Mutating a nanobody against a winged helix-turn-helix protein

The target is a winged helix-turn-helix domain-containing protein from Halomonadaceae.

Target sequence: MTINSTDSASQRIRILARLKRGPVTTLELLQEENILRPGARICELREKGHDIRTHLQDVIDPWGRKHSRVALYYLPTGTNSTKGGV

Starting nanobody, numbered sequentially along the chain: QVQLVESGGGLVQAGGSLRLSCAASRRLSDIYAMAWFRQAPGKEREFVAKILLEVNYPTYGDSVKGRFTISRDKGKNTVYLQMDSLKPEDTAVYYCAAGDDDYTDDKEEDYDYWGQGTQVTVSS

Structure prediction before any mutation:
């Protein structure tokens, strides 16, 4: 058992908690949650049945640098048109 | 096909406020994202703000962040741009736009449907 296995489960819990508060970018997960491979964690959460959506957008980091087509992850609202999309 | 109609433009003094409206011909729940762009004379069209309608998530251009607010009406097919602390450099024709997919962001080319624009003039 590696430390990465334990860290991944903790990271998935933190990502889910953050997503319940609203949309979050990969840069925010790295910078604010210290999650170095957020795409892998999102893939694992999707495999566990979580309906996590992706929107691609340009993002300016805290140093003023622009990042193109960064993933914004979010949970769809439970009562709107997304409710009929499964 | 989405038809978009802007309103609310006009003449305002620097430091003042103005609210633009964009009425859509379809329910906002059926639209992926809507945005405002603006074009000053002799300049290229500039991204102002967008809203991801599924989750009401706003994104702003750097020149308007903190002064402008994009929002939607819950009961109407209308998106708003509240413009506060207006400056003469905000003078432009403001355009409403709508896009269909998860690549719809801050480029003019990302948007498939456009309104005809409304003039905002900020006097010094």
């Amino acid at each position: 058992m590696t430390i990465n296995s334990t860290d991944s489960a903790s990271q998935r819990i933190r990502i889910l908690a953050r997503l319940k508060r609203g949309p979050v970018t990969t840069l925010e997960l790295l910078q604010e949650e210290n999650i170095l491979r957020p795409g892998a964690r999102i893939c694992e959460l999707r495999e566990k049945g979580h309906d996590i959506r992706t929107h691609l957008q340009d993002v300016i980091d805290p140093w003023g640098r622009k990042h193109s087509r960064v993933a914004l992850y979010y949970l769809p609202t439970g009562t709107n048109s997304t409710k009929g999309g499964v | 096909q989405v038809q978009l109609v802007e309103s609310g433009g006009g003449l305002v003094q620097a430091g003042g406020s103005l609210r633009l409206s964009c009425a859509a011909s379809r329910r906002l729940s059926d639209i992926y994202a809507m945005a405002w762009f603006r074009q000053a004379p002799g300049k290229e069209r500039e991204f102002v703000a967008k809203i991801l309608l599924e989750v009401n998530y706003p994104t702003y251009g750097d020149s308007v962040k903190g002064r402008f607010t994009i929002s939607r009406d819950k009961g109407k097919n209308t998106v708003y741009l509240q413009m506060d602390s207006l400056k003469p450099e905000d003078t432009a024709v403001y355009y409403c736009a709508a896009g269909d997919d998860d690549y719809t962001d801050d480029k003019e080319e990302d948007y498939d449907y456009w309104g005809q624009g409304t003039q905002v003039t900020v006097s010094s």

Every gain, loss or lack of change described here, like every structure, is a computational estimate rather than a measurement.

What happens when the nanobody's Leu52, in CDR2, is mutated to give Leu52→Arg? The variant underperforms badly in silico. Leu52 packs against the target's His55 and Tyr74, whereas with arginine no reliable binding pose emerges. A long, charged side chain is probably hard to accommodate where a compact hydrophobic one lies against these rings. The starting design remains the parent sequence.

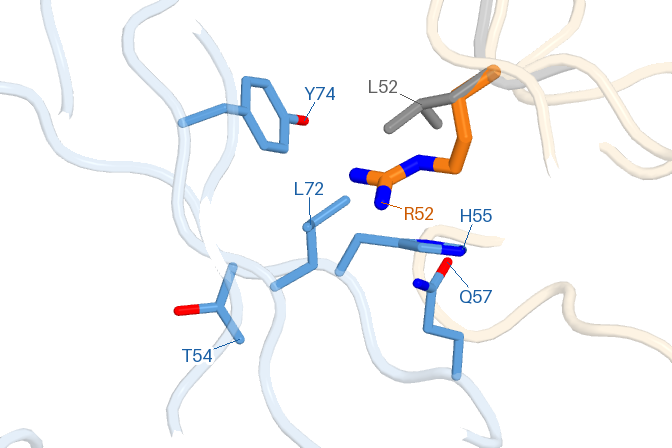
Leu52→Arg, overlaid on the earlier pose near the target's His55 and Tyr74, with the old side chain gray, the new one orange and target residues blue. Each close-up shows one of several predicted models, with close polar atoms joined by dashes; the description keeps to bonds found in a majority of the models.

How does the nanobody fare with Tyr32→Asn in CDR1 and Tyr103→Gln in CDR3 together? It is expected to be a weaker binder. Tyr32 packs on the target's His55 and hydrogen bonds to it, while Tyr103 packs on the target's Leu56 and makes a backbone hydrogen bond with its Arg69. The double mutant cannot be placed with confidence. Lost aromatic packing may be responsible, but this step cannot divide the blame, and neither mutation is kept.

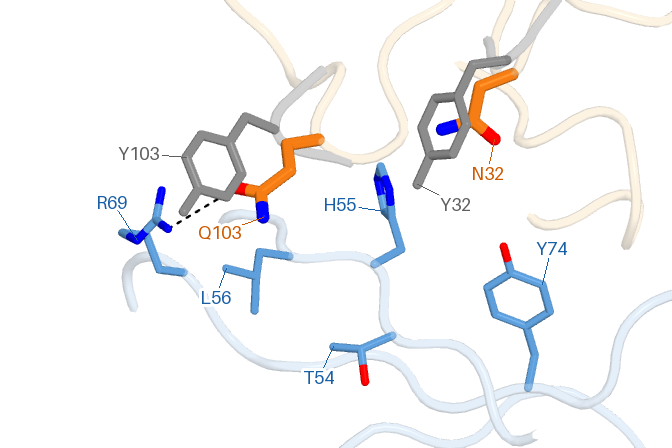
Tyr32→Asn and Tyr103→Gln, with the target's His55, Leu56, Arg69 and Tyr74.

What is the effect of Tyr57→Ser in CDR2? The predicted effect is strongly negative. The nanobody's tyrosine rests on the target's Pro23 and Leu72, and the serine variant has no dependable pose. Serine is presumably too small and polar to cover this hydrophobic patch, so the tyrosine stays.

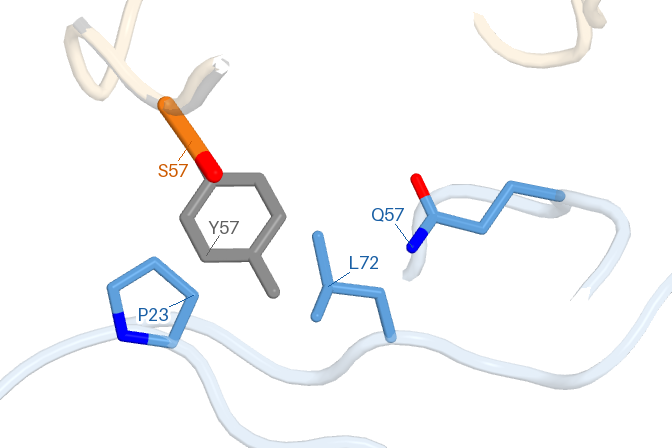
Tyr57→Ser, overlaid on the earlier pose near the target's Pro23 and Leu72.

What does Glu54→Tyr do in the same loop? This variant is expected to be a much weaker binder and is dropped. Glu54 forms a salt bridge with the target's Arg53, hydrogen bonds to its Tyr74 and packs on both Tyr74 and Pro76. With tyrosine, the pose becomes uncertain. The lost charge, the added bulk or both could account for this.

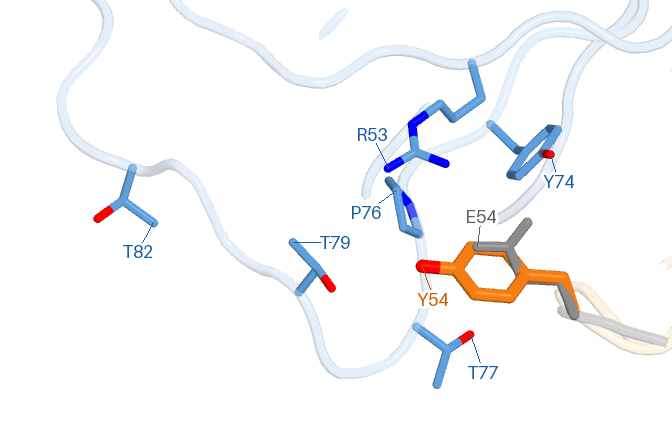
Glu54→Tyr, with the target's Arg53, Tyr74, Pro76 and Thr77.

How does Tyr103→Arg in CDR3 compare with the parent sequence? It outperforms the parent in silico. The tyrosine's backbone hydrogen bond to the target's Arg69 disappears, and the new arginine lies near that same positive residue, which would ordinarily be unfavorable. Meanwhile the nanobody's Asp102 gains a backbone hydrogen bond with the target's His55. The local contacts do not explain the gain, although the loop may be settling differently. This variant becomes the parent sequence.

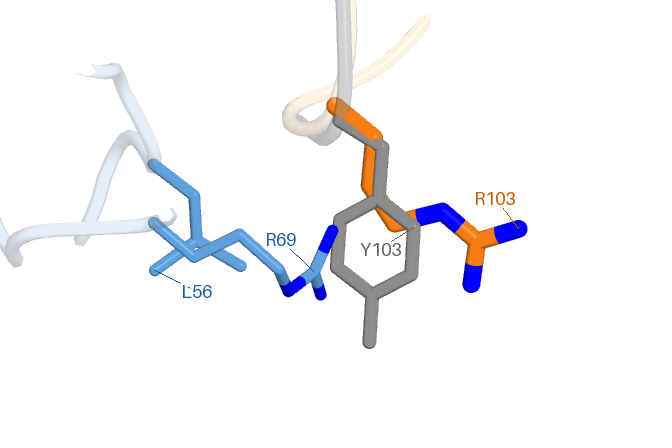
Tyr103→Arg, with the target's Leu56 and Arg69.

What follows from Asp106→Gln, further along CDR3? The predicted effect is positive. Asp106 presses against the target's Asp58, bringing negative charges together, while the neutral glutamine hydrogen bonds to the backbone of Asp58. Elsewhere, the nanobody's Lys50 loses its hydrogen bond to the target's Gln57. The nanobody's Lys107 loses its salt bridge with Asp58 but also escapes the like charge of the target's Lys66. Relief of the repulsion at position 106 plausibly outweighs the losses, and Gln106 joins Arg103 in the parent sequence.

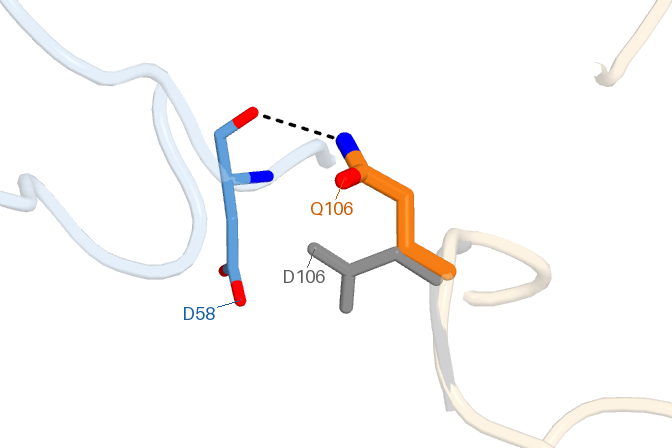
Asp106→Gln, with the target's Asp58.

What difference does Thr104→Met in CDR3 make? In silico, essentially none. Thr104 only grazes the target's His55, whereas Met104 makes a backbone hydrogen bond with it. The nanobody's Lys50 regains its bond to the target's Gln57, and its Arg103 is no longer close to the target's Arg69. However, the nanobody's Glu54 loses the salt bridge with the target's Arg53, and its Asp102 loses a backbone-to-backbone hydrogen bond with the target's Leu56. These changes appear to cancel, and the parent sequence is unchanged.

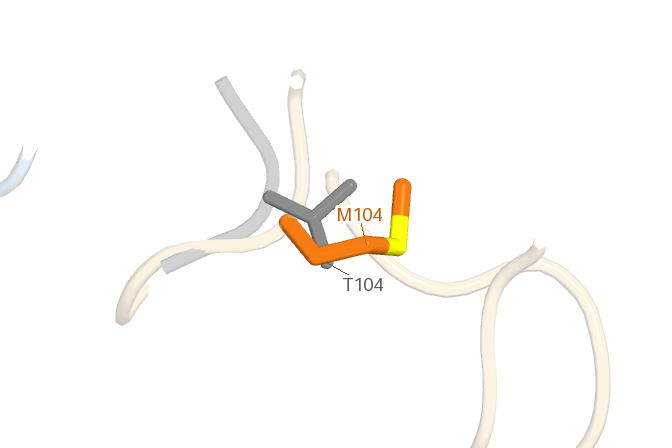
Thr104→Met, with no target residue near enough to be drawn.

What if Thr104→Met is combined with Lys107→Tyr, also in CDR3? The pair underperforms the parent sequence in silico. Lys107 has no persistent contact in the parent, while Tyr107 packs on the target's Asp58 and hydrogen bonds to it. The remaining changes match those of Thr104→Met alone. Since that mutation is neutral, the comparison points to Lys107→Tyr despite its new contacts, perhaps because it removes a positive charge from an acidic loop. The pair is discarded.

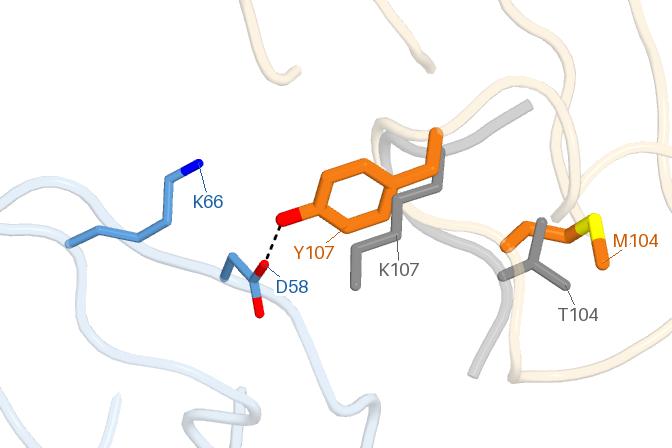
Thr104→Met and Lys107→Tyr, with the target's Asp58 and Lys66.

How does the design respond to Arg103→Gln? It is expected to bind about as well as before. In the current parent, Arg103 packs on the target's Leu56 and sits near its Arg69. Glutamine gives up that packing and replaces the repulsion with a hydrogen bond to Arg69. The even result suggests that position 103 does not need a positive charge. Arg103 is retained.

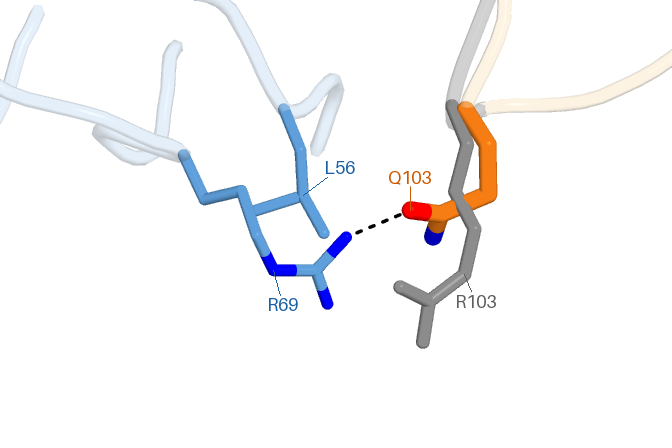
Arg103→Gln, with the target's Leu56 and Arg69.

What comes of Asp105→Asn in CDR3? The predicted effect is neutral. Asp105 packs on the target's Gln57 and hydrogen bonds to the backbone of its Asp58, close to that residue's negative charge. Asparagine keeps the packing, removes the repulsion and bonds to the backbone of the target's Leu56 instead. The nanobody's Glu54 trades its salt bridge for a hydrogen bond to the backbone of the target's Thr77, and its Asp102 loses its backbone bonds with the target's His55 and Leu56. The losses may offset the electrostatic relief, and the parent sequence stands.

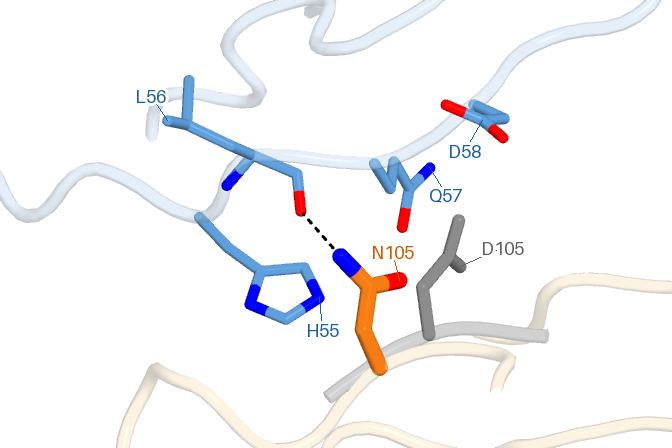
Asp105→Asn, with the target's His55, Leu56, Gln57 and Asp58.

What about Tyr111→Phe, near the end of CDR3? The mutant is expected to be a weaker binder and is set aside. Neither side chain makes lasting contact with the target, yet the nanobody's Asp102 loses its backbone hydrogen bonds with the target's His55 and Leu56. The effect seems indirect, with the tyrosine hydroxyl possibly helping to hold the loop in shape.

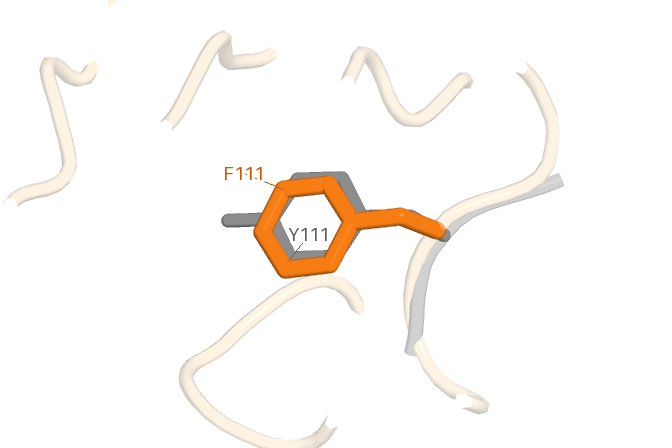
Tyr111→Phe, with no target residue within drawing range.

What happens when Thr104→Met and Asp105→Asn are made together? The double mutant outperforms the parent sequence in silico. Where threonine only brushes the target's His55, Met104 makes a backbone hydrogen bond with it and now also packs on the target's Leu56, Gln57 and Arg69. Asn105 leaves the aspartate's place by Gln57 and Asp58 and packs on His55.

The nanobody's Lys50 bonds to the target's Gln57 again, and its framework residue Asp62 packs on the target's Ile60. As with Asp105→Asn alone, the nanobody's Glu54 switches from the target's Arg53 to Thr77, and its Asp102 loses its backbone bonds. Each mutation is neutral by itself, so the gain belongs to the pair: the asparagine may let the loop shift so that methionine can lie against the target's strand. Both enter the parent sequence.

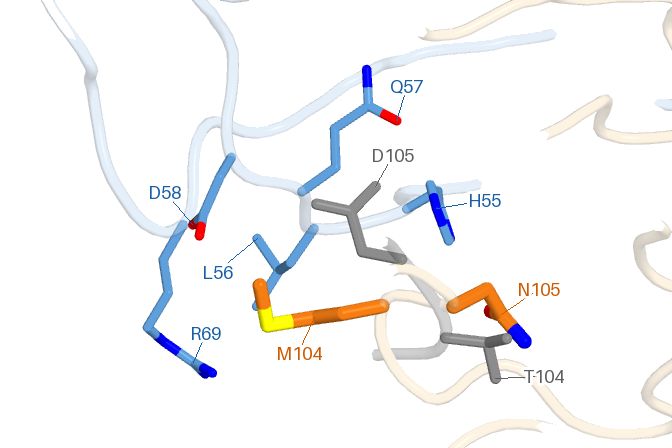
Thr104→Met and Asp105→Asn, with the target's His55, Leu56, Gln57, Asp58 and Arg69.

In this new setting, what does the reversal Gln106→Asp do? Its predicted effect is negative. Both residues pack on the target's Gln57 and hydrogen bond to the backbone of its Asp58, but aspartate loses the packing on Asp58 and restores the like-charge pairing. Because the hydrogen bond survives, charge is the likelier reason that glutamine is preferred. Gln106 stays.

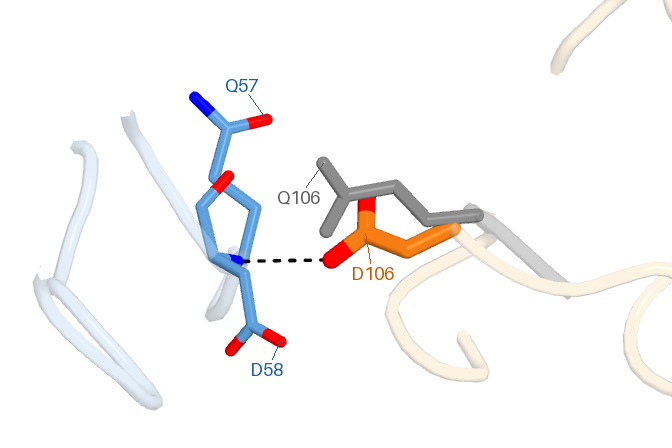
Gln106→Asp, with the target's Gln57 and Asp58.

Back in CDR2, how does Tyr57→Met perform? It underperforms by a wide margin in silico and is not adopted. The tyrosine's packing on the target's Pro23 and Leu72 gives way to a complex with no trustworthy pose. Methionine is hydrophobic but flexible, and may be a poor substitute for a broad, rigid ring.

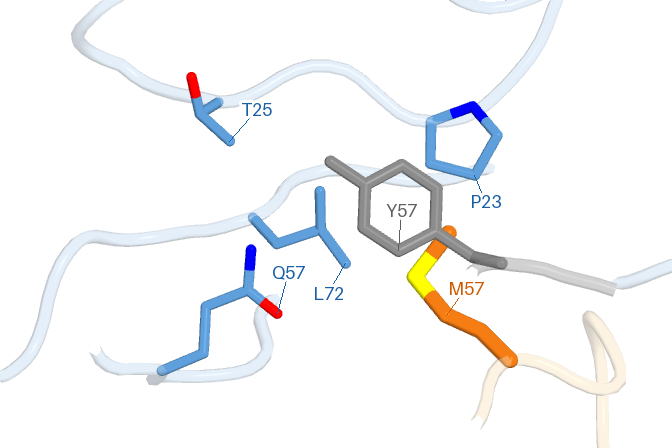
Tyr57→Met, with the target's Pro23, Thr25, Gln57 and Leu72.

What is the result of Tyr32→Trp in CDR1? A much weaker binder is expected. Tyr32 packs on and hydrogen bonds to the target's His55, while tryptophan makes no consistent contact. The nanobody's Asp102 also loses a hydrogen bond to His55, and new bonds from its Asp101 to the target's His55 and Tyr74 apparently do not compensate. The larger ring, lacking a hydroxyl, probably fits this site poorly, and the parent keeps Tyr32.

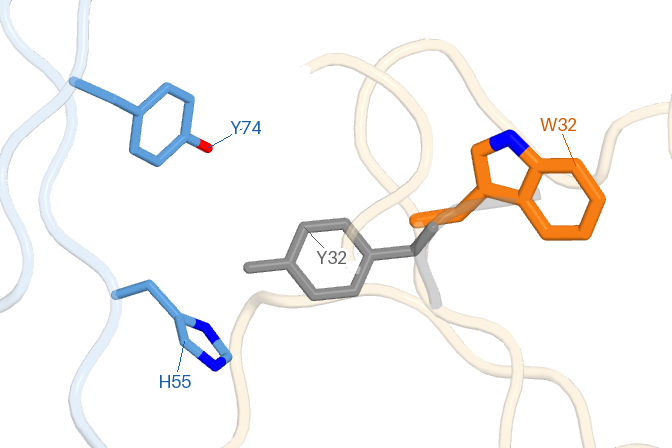
Tyr32→Trp, with the target's His55 and Tyr74.

How does Tyr57→Leu turn out? The predicted effect is large and negative. Leucine still packs on the target's Pro23 and Leu72, but the nanobody's Glu54, Thr59 and Asp62 lose their contacts with the target's Thr77, Gln57 and Ile60, respectively. Taken with serine and methionine, this suggests that the tyrosine's size and shape help seat the surrounding interface. The parent sequence is unchanged.

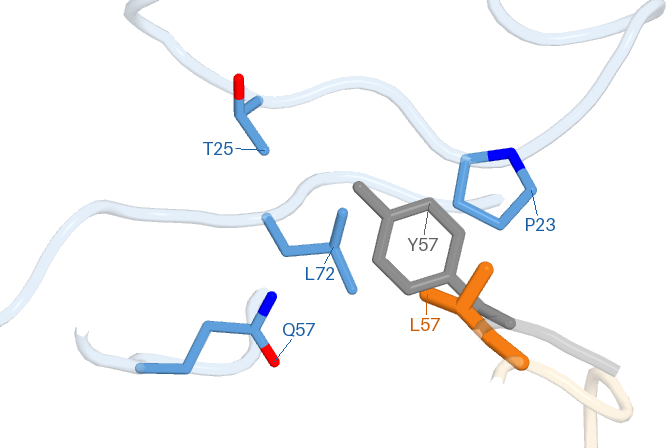
Tyr57→Leu, with the target's Pro23, Thr25, Gln57 and Leu72.

What do Leu52→Met and Val55→Leu do together in CDR2? The variant falls far below the parent sequence in silico and is rejected. In the parent, Leu52 packs on the target's His55, and Val55 on the target's Pro23 and Tyr74. The mutant yields no convincing pose. Both replacements are hydrophobic but longer, so crowding is plausible, though neither can be singled out.

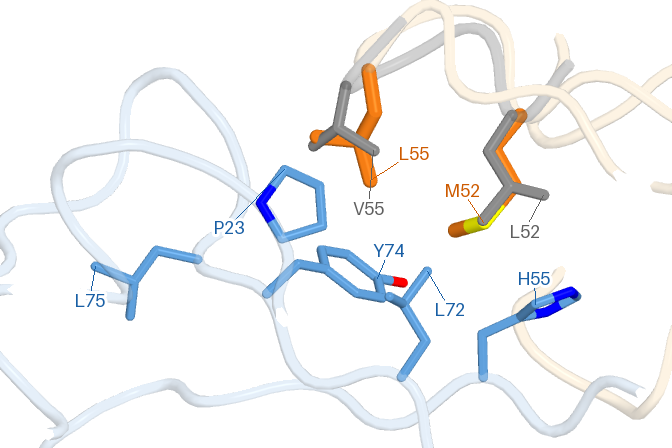
Leu52→Met and Val55→Leu, with the target's Pro23, His55, Leu72 and Tyr74.

The best design overall carries Tyr103→Arg, Thr104→Met, Asp105→Asn and Asp106→Gln. It far outperforms the starting nanobody in silico, and its interface is modelled with confidence.

Final sequence: QVQLVESGGGLVQAGGSLRLSCAASRRLSDIYAMAWFRQAPGKEREFVAKILLEVNYPTYGDSVKGRFTISRDKGKNTVYLQMDSLKPEDTAVYYCAAGDDDRMNQKEEDYDYWGQGTQVTVSS

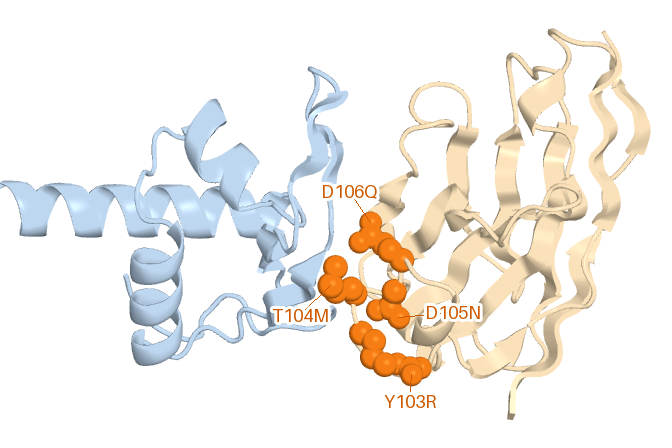
The whole final complex, with the target pale blue, the nanobody pale orange and the side chains that differ from the start as orange spheres.

The predictions favor a binder that grips the target's strand from His55 to Gln57 and covers the nearby surface formed by Pro23, Leu72 and Tyr74. On the nanobody, that means tyrosine at 32 for packing and hydrogen bonding with the target's His55, tyrosine at 57 over the hydrophobic patch, and compact hydrophobic residues at 52 and 55. The nanobody's Lys50 and Thr59 supply hydrogen bonds to the strand, and glutamate is preferred to tyrosine at 54, beside the target's Pro76 and Thr77.

In CDR3, the predictions favor methionine at 104 paired with asparagine at 105, and a neutral glutamine at 106 facing the target's Asp58. Position 103 accepts arginine or glutamine. They argue against an acidic residue at 106, against resizing the nanobody's Tyr32 or its CDR2 packing residues, and against assuming that Lys107 and Tyr111 are free to change because they make no lasting contact with the target.